The target, a PilZ domain-containing protein from Acidobacteriota (possibly a single domain of it): MEERRQTERVKVALDARWEGVLAQCSGTVVDLSITGCFILTPDQVQPKELIRIEIALPSSGQLYLWGEVVYQVSEMGFALRFTGMEDTEQAMLELLMNYLHEAESELQTCA

The starting binder, a nanobody numbered sequentially along its chain: DVQLQASGGGSVQAGGSLRLSCVASQNISSLYAIGWYRQVPGSQRERVALIRSGSTFYAGSVEGRFTISRDNAKNSIYLQMNNLKPEDSAVYYCRAYTRGFYWGQGTQVTVSS

Predicted structure:
């Protein structure tokens, strides 16, 4: 099968804000990919809950995505599967993933 | 920035109806999602209705009683609220999902028994 590449999932620590049915909170995005992420946050969510998430970009600005909760780990965070992305959101996510992948490569190359 | 103007709130007897309107400063015809939240003082805001890609979502507490709609020509969204109950009393806010977490000024809905 295809090599989904090790780059599909990147370990990160990006500031985020998110909004579900009841909670509007901040958190930290970790384990980001083109299909989803995990958010560290103390707040509770429900399975399949629709979440709007704002992810802080390393340069400046924000990326806004929709996701559905896949599972939560109580008092730790929850996993999102990105859903219903528009073309512009998809393109921005792909650019972010490329940047993060390139940043990892630059850290591996000694000056 | 997106500016949102909500209106149509007021006082009504239980069982009555109200229609809320929200006008956005930017063209909403290209927006993926728009919706309504409500907040009782001392509580978190609750998402009560949402349109996303033509699909609608309603909180269980309002399903069957509230209807969200949009009019792209008027750059507006609406919340038709029927069979209102005292627990529906809250400040209602509209949301446009573009960039940022923009909240319009809320409109008070008061339902008396």
């Amino acid at each position: 099968m295809e090599e989904r590449r090790q780059t599909e999932r990147v370990k990160v620590a990006l500031d985020a804000r998110w909004e579900g049915v009841l909670a509007q909170c901040s958190g930290t995005v970790v384990d980001l990919s083109i299909t989803g992420c995990f958010i560290l946050t103390p707040d509770q969510v429900q399975p399949k809950e629709l979440i709007r998430i704002e992810i802080a970009l390393p340069s400046s600005g924000q990326l806004y995505l929709w996701g559905e909760v896949v599972y939560q780990v109580s008092e730790m965070g929850f996993a999102l599967r990105f859903t219903g992305m528009e073309d512009t959101e998809q393109a921005m996510l792909e650019l972010l993933m490329n940047y993060l992948h390139e940043a990892e490569s630059e850290l591996q190359t000694c000056a | 920035d997106v500016q949102l103007q909500a209106s149509g709130g007021g006082s009504v007897q239980a069982g009555g109806s109200l229609r809320l309107s929200c006008v956005a400063s930017q063209n909403i015809s290209s927006l993926y999602a728009i919706g309504w939240y409500r907040q009782v003082p001392g509580s978190q805001r609750e998402r009560v209705a949402l349109i996303r890609s033509g699909s609608t979502f309603y909180a269980g507490s309002v399903e069957g009683r509230f209807t969200i709609s949009r009019d792209n020509a008027k750059n507006s969204i609406y919340l038709q609220m029927n069979n209102l109950k005292p627990e529906d009393s809250a400040v209602y806010y509209c949301r446009a999902y573009t960039r940022g977490f923009y909240w319009g000024q809320g409109t008070q809905v008061t339902v008396s028994s």

The site spans target strands bearing R17 to E19, L50 to E54, Y64 and W66, along with loops at G20 to Q24 and T83 to E86. The nanobody's CDR1 and CDR2 gather around target W66, CDR3 lies across the strands, and framework residues meet the loop around target V21. All structures and binding outcomes here come from prediction, and none has been measured. Each design makes one swap in the parent sequence, the best so far.

For the T98W variant, predicted affinity holds steady. This CDR3 residue hydrogen-bonds to target R52 through its backbone, which tryptophan does as well as threonine. Small gains near target A23 accompany losses at binder Y32 and Y37. The parent sequence keeps T98.

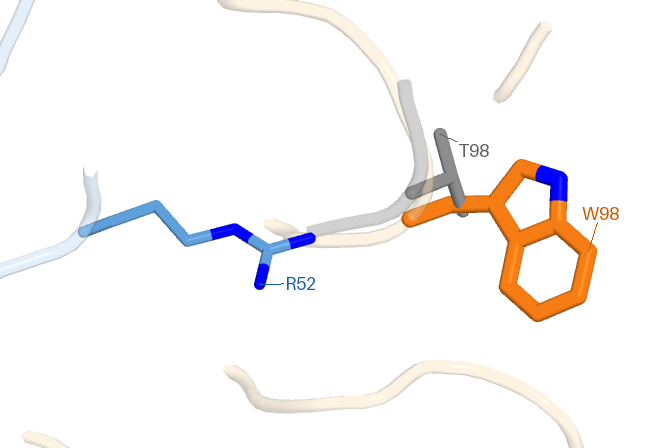
T98W beside target R52, with the old side chain gray, the new one orange and target residues blue. Here and below, any dashes link polar atoms that lie close in one sampled model; the description keeps to bonds found in a majority of the models.

With F57I, the binder is predicted to hold the target far less firmly. F57, in CDR2, only grazes target V21, yet the variant cannot be placed reliably. So light a contact does not explain the loss; the ring may help support the binder's own surface. F57 stays.

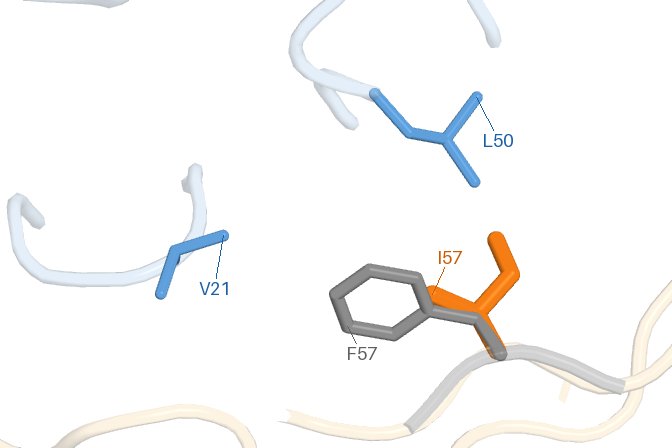
F57I laid onto the earlier pose, with target V21 and L50.

The Y32F variant's computed binding is stronger than that of the parent sequence. This CDR1 ring still rests against target W66, G84 and E86, but gives up its hydrogen bond to the G84 backbone. That bond seems dispensable, perhaps because burying a hydroxyl costs as much as it returns. The swap is carried forward.

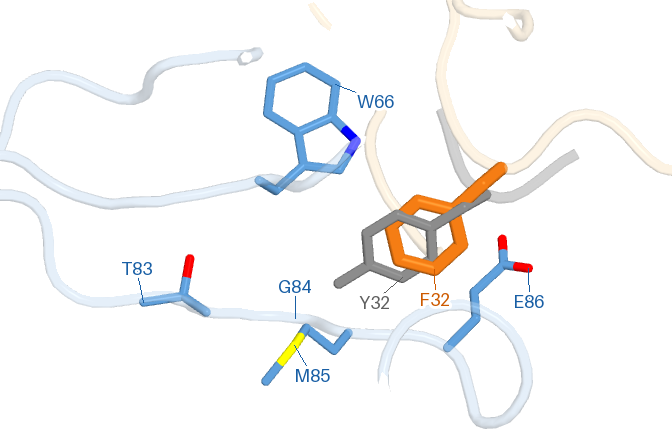
Y32F among target W66, G84 and E86.

The F57L variant shows sharply reduced binding in the prediction. In the current parent sequence, F57 lies against target L50, while the leucine variant finds no dependable placement. Leucine and isoleucine are both hydrophobic, so the position appears to need the size or flatness of the ring. The swap is dropped.

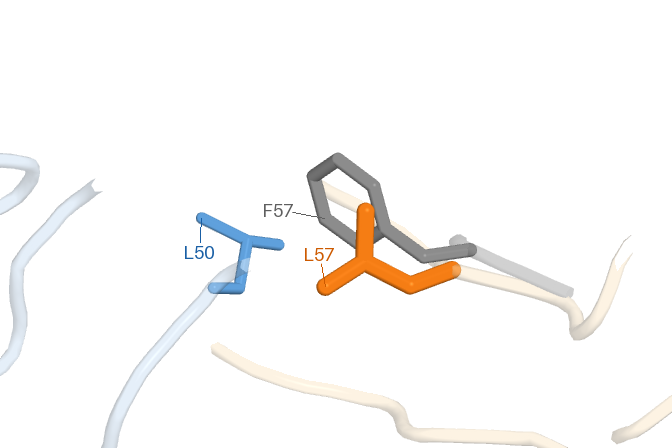
F57L laid onto the earlier pose, with target L50.

For R95N, predicted affinity declines steeply. R95, at the base of CDR3, forms a salt bridge with target E19. Asparagine is shorter and neutral, so it cannot supply that pairing, and the modelled complex becomes uncertain. R95 stays.

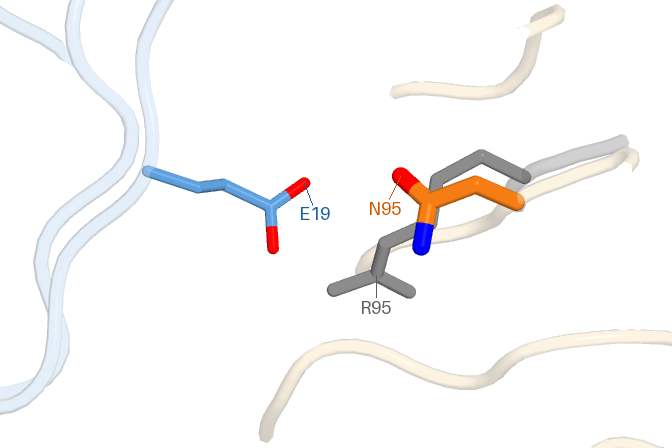
R95N laid onto the earlier pose, with target E19.

With R95A, the modelled binder holds the target much less firmly. Alanine also removes the bridge to target E19, and again no trustworthy arrangement emerges. Since polar and nonpolar replacements fare alike, arginine's charge and reach are probably what count. It is retained.

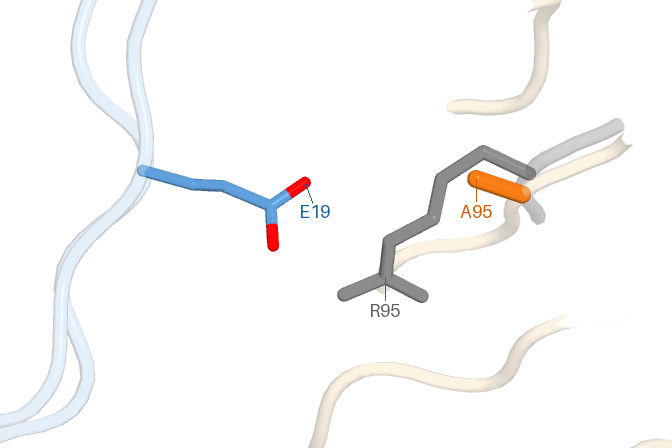
R95A laid onto the earlier pose, with target E19.

Predicted binding for F57R is far weaker than that of the parent sequence. A flexible, charged chain replaces the ring against target L50, and the binder's position is left in doubt. Length alone evidently cannot stand in for phenylalanine, which remains.

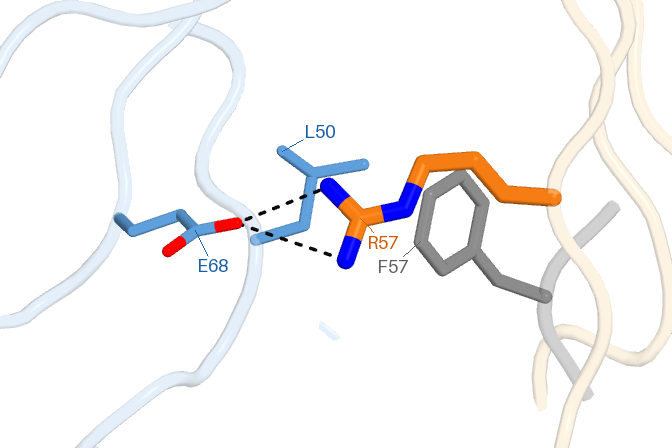
F57R with target L50 and E68.

The F32K variant shows improved binding in the prediction. The ring's contacts with target W66 and G84 disappear, lysine only brushes E86, and binder Y37 loses its hydrogen bond to target E19. These thinner contacts do not explain the gain, though a positive charge near acidic E86 plausibly helps. K32 joins the parent sequence.

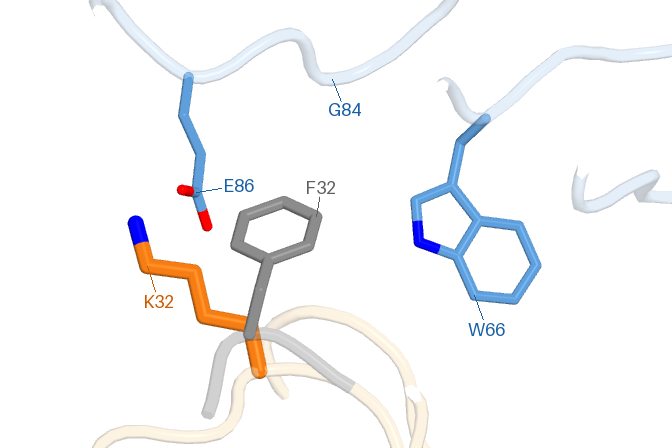
F32K near target W66, G84 and E86.

For A33I, computed affinity declines. Both side chains at this CDR1 position touch target W66. With isoleucine, however, binder R52 leaves W66 and pairs with target E68, and binder F57 loses target L50. The added bulk seems to displace its neighbors, so alanine stays.

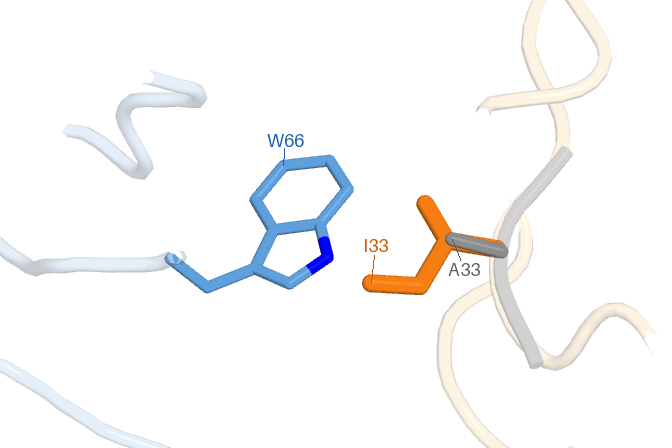
A33I against target W66.

With F101G, the binder is predicted to hold the target about as firmly. That is surprising, because this CDR3 ring covers target R17, W18, E19, R52, E54 and Y64, and glycine makes no lasting contact. New hydrogen bonds, from binder Y97 to target E19 and from the binder's R99 backbone to target R52, may compensate. The parent sequence keeps F101.

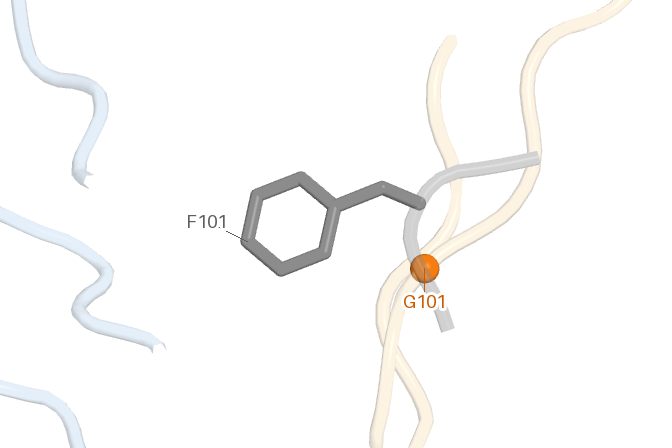
F101G, with the old binder laid onto the new pose and no target residue close enough to draw.

The G100Y variant's modelled binding is weaker than that of the parent sequence. G100, in CDR3, sits lightly beside target Y64, whereas tyrosine makes no persistent contact at all. The loop may pay for losing glycine's backbone freedom and receive little in return. The swap is set aside.

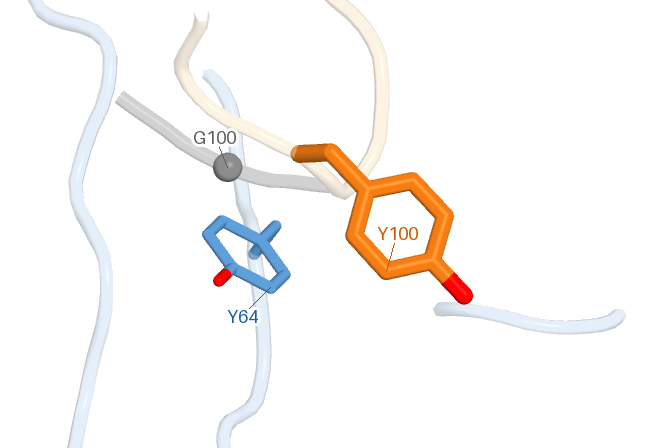
G100Y near target Y64.

The Y97L variant shows reduced binding in the prediction. Y97, in CDR3, lies against target R52 and W66, and leucine keeps only W66. Binder F101 also loses target R52, and framework hydrogen bonds to the target's G20 backbone disappear. An aromatic face probably suits the arginine better than a branched chain does. Y97 stays.

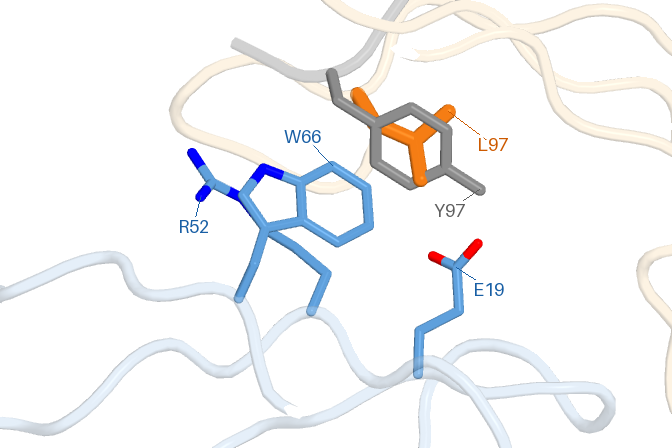
Y97L with target E19, R52 and W66.

For G100L, predicted affinity declines. Leucine reaches target E19, R52, I53 and E54, well beyond glycine's light touch on Y64, while binder F101 loses target R52. The extra contact does not pay, perhaps because it covers charged groups with hydrocarbon or strains the loop. Glycine is kept.

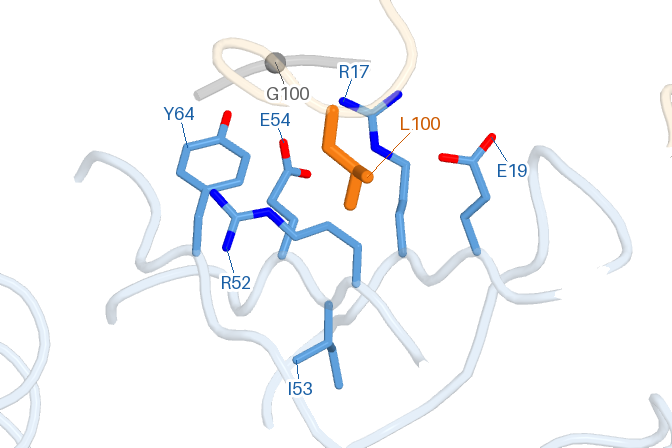
G100L among target E19, R52, I53 and E54.

With G100P, the modelled binder holds the target less firmly. Proline only skims target E54 and Y64, and the backbone hydrogen bond from binder T98 to target R52 is lost. Tyrosine, leucine and proline all restrict the backbone more than glycine, suggesting that the loop needs flexibility here. The parent sequence is unchanged.

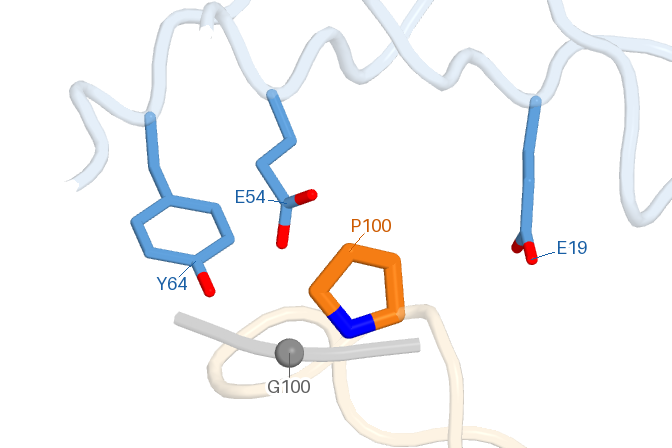
G100P, with the old binder laid onto the new pose, near target E19, E54 and Y64.

Computed binding for Y97R is far weaker than that of the parent sequence. The ring against target R52 and W66 is gone, and no convincing complex forms. Although target E19 is nearby, the new positive charge would also sit by target R52, where repulsion is likely. The swap is dropped.

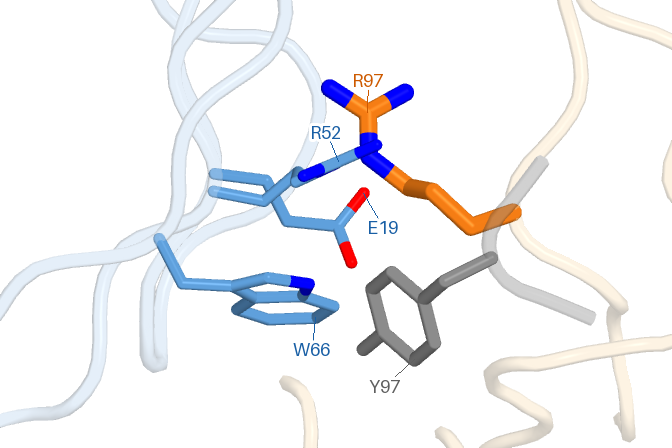
Y97R with target E19, R52 and W66.

The R52F variant shows improved binding in the prediction. The binder's R52, in CDR2, touches target W66 and hydrogen-bonds to the side chain and backbone of T83. Phenylalanine trades those bonds for nonpolar contact across target L50, W66 and T83. This largely hydrophobic patch seems to prefer an uncharged partner, and F52 is carried forward.

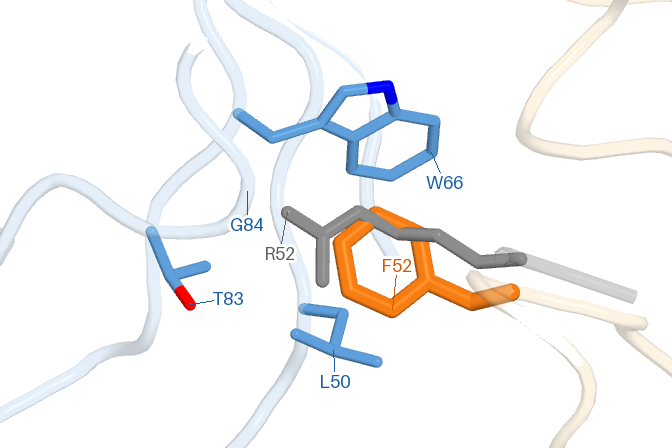
R52F against target L50, W66 and T83.

For F52L, predicted affinity holds steady. Leucine keeps target L50 and W66 but not T83. Binder L50 gains contact with target W66, while binder K32 loses the salt bridge it makes to target E86 in the parent sequence. Hydrophobic character seems to matter more here than aromaticity. F52 remains.

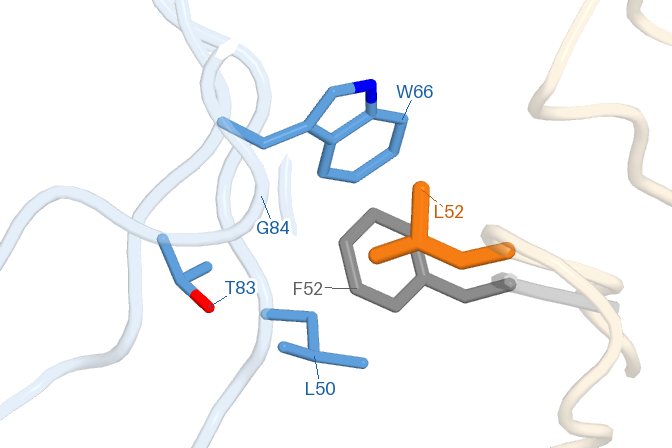
F52L with target L50, W66 and T83.

With F101Y, the binder is predicted to hold the target less firmly. Tyrosine adds a hydrogen bond to the target's R17 backbone but loses W18, R52 and Y64. Because glycine was tolerated here in an earlier parent sequence, lost contact alone is an unlikely cause; the hydroxyl may pull the loop into a poorer position. F101 stays.

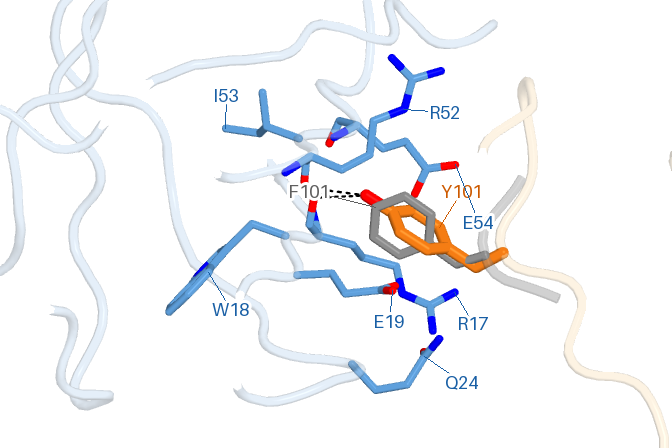
F101Y among target R17, W18, E19, R52 and E54.

The Y97F variant's predicted binding is weaker than that of the parent sequence. Phenylalanine keeps target R52 and W66 and adds contact with E19, so the contacts do not explain the decline. Tyrosine's hydroxyl bonds to target E19 in some earlier models and may suit this charged neighborhood. Y97 is kept.

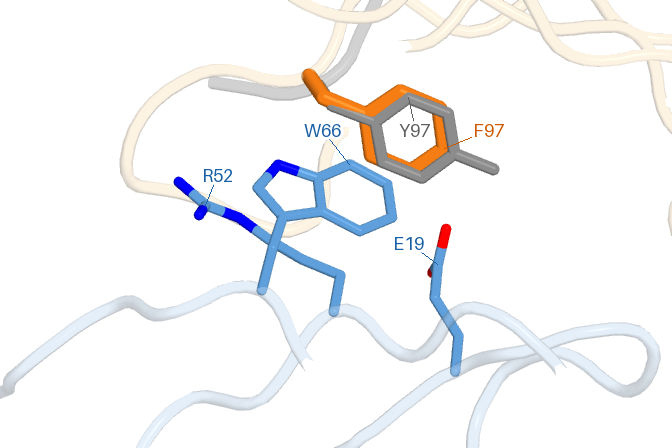
Y97F with target E19, R52 and W66.

The best design overall carries Y32K, reached by way of phenylalanine, and R52F. It is predicted to bind far better than the starting nanobody, with moderate confidence in the modelled interface.

Its sequence: DVQLQASGGGSVQAGGSLRLSCVASQNISSLKAIGWYRQVPGSQRERVALIFSGSTFYAGSVEGRFTISRDNAKNSIYLQMNNLKPEDSAVYYCRAYTRGFYWGQGTQVTVSS

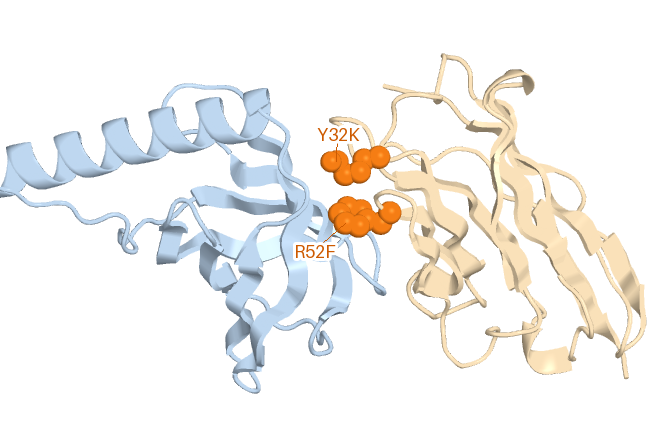
The final complex, with the target pale blue, the binder pale orange and the side chains that differ from the start as orange spheres.

The predictions favor a binder that pairs the target's acidic residues with positive charges and covers its hydrophobic patch. Target E19 wants arginine at binder position 95. Lysine is favored at 32, where in the final model it bridges to target E86 and hydrogen-bonds to the G84 backbone. The patch around target L50 and W66 wants phenylalanine or leucine at binder position 52, phenylalanine at 57 and a small residue at 33. In CDR3, tyrosine is preferred at 97, against target R52 and W66, and glycine at 100. Binder framework residues Y37, Q44 to R47 and W103 hold the target's G20 to A23 loop, though no swap tests them.

The largest predicted losses come from replacing binder F57 or R95, or putting arginine at 97. Bulk at 33, a side chain at 100, leucine or phenylalanine at 97 and tyrosine at 101 are also disfavored. Tryptophan at 98 and glycine at 101 are tolerated without gain. Extent of contact is a poor guide on this target: the binder can spare the broadly engaged F101 in the predictions, but not the lightly engaged F57.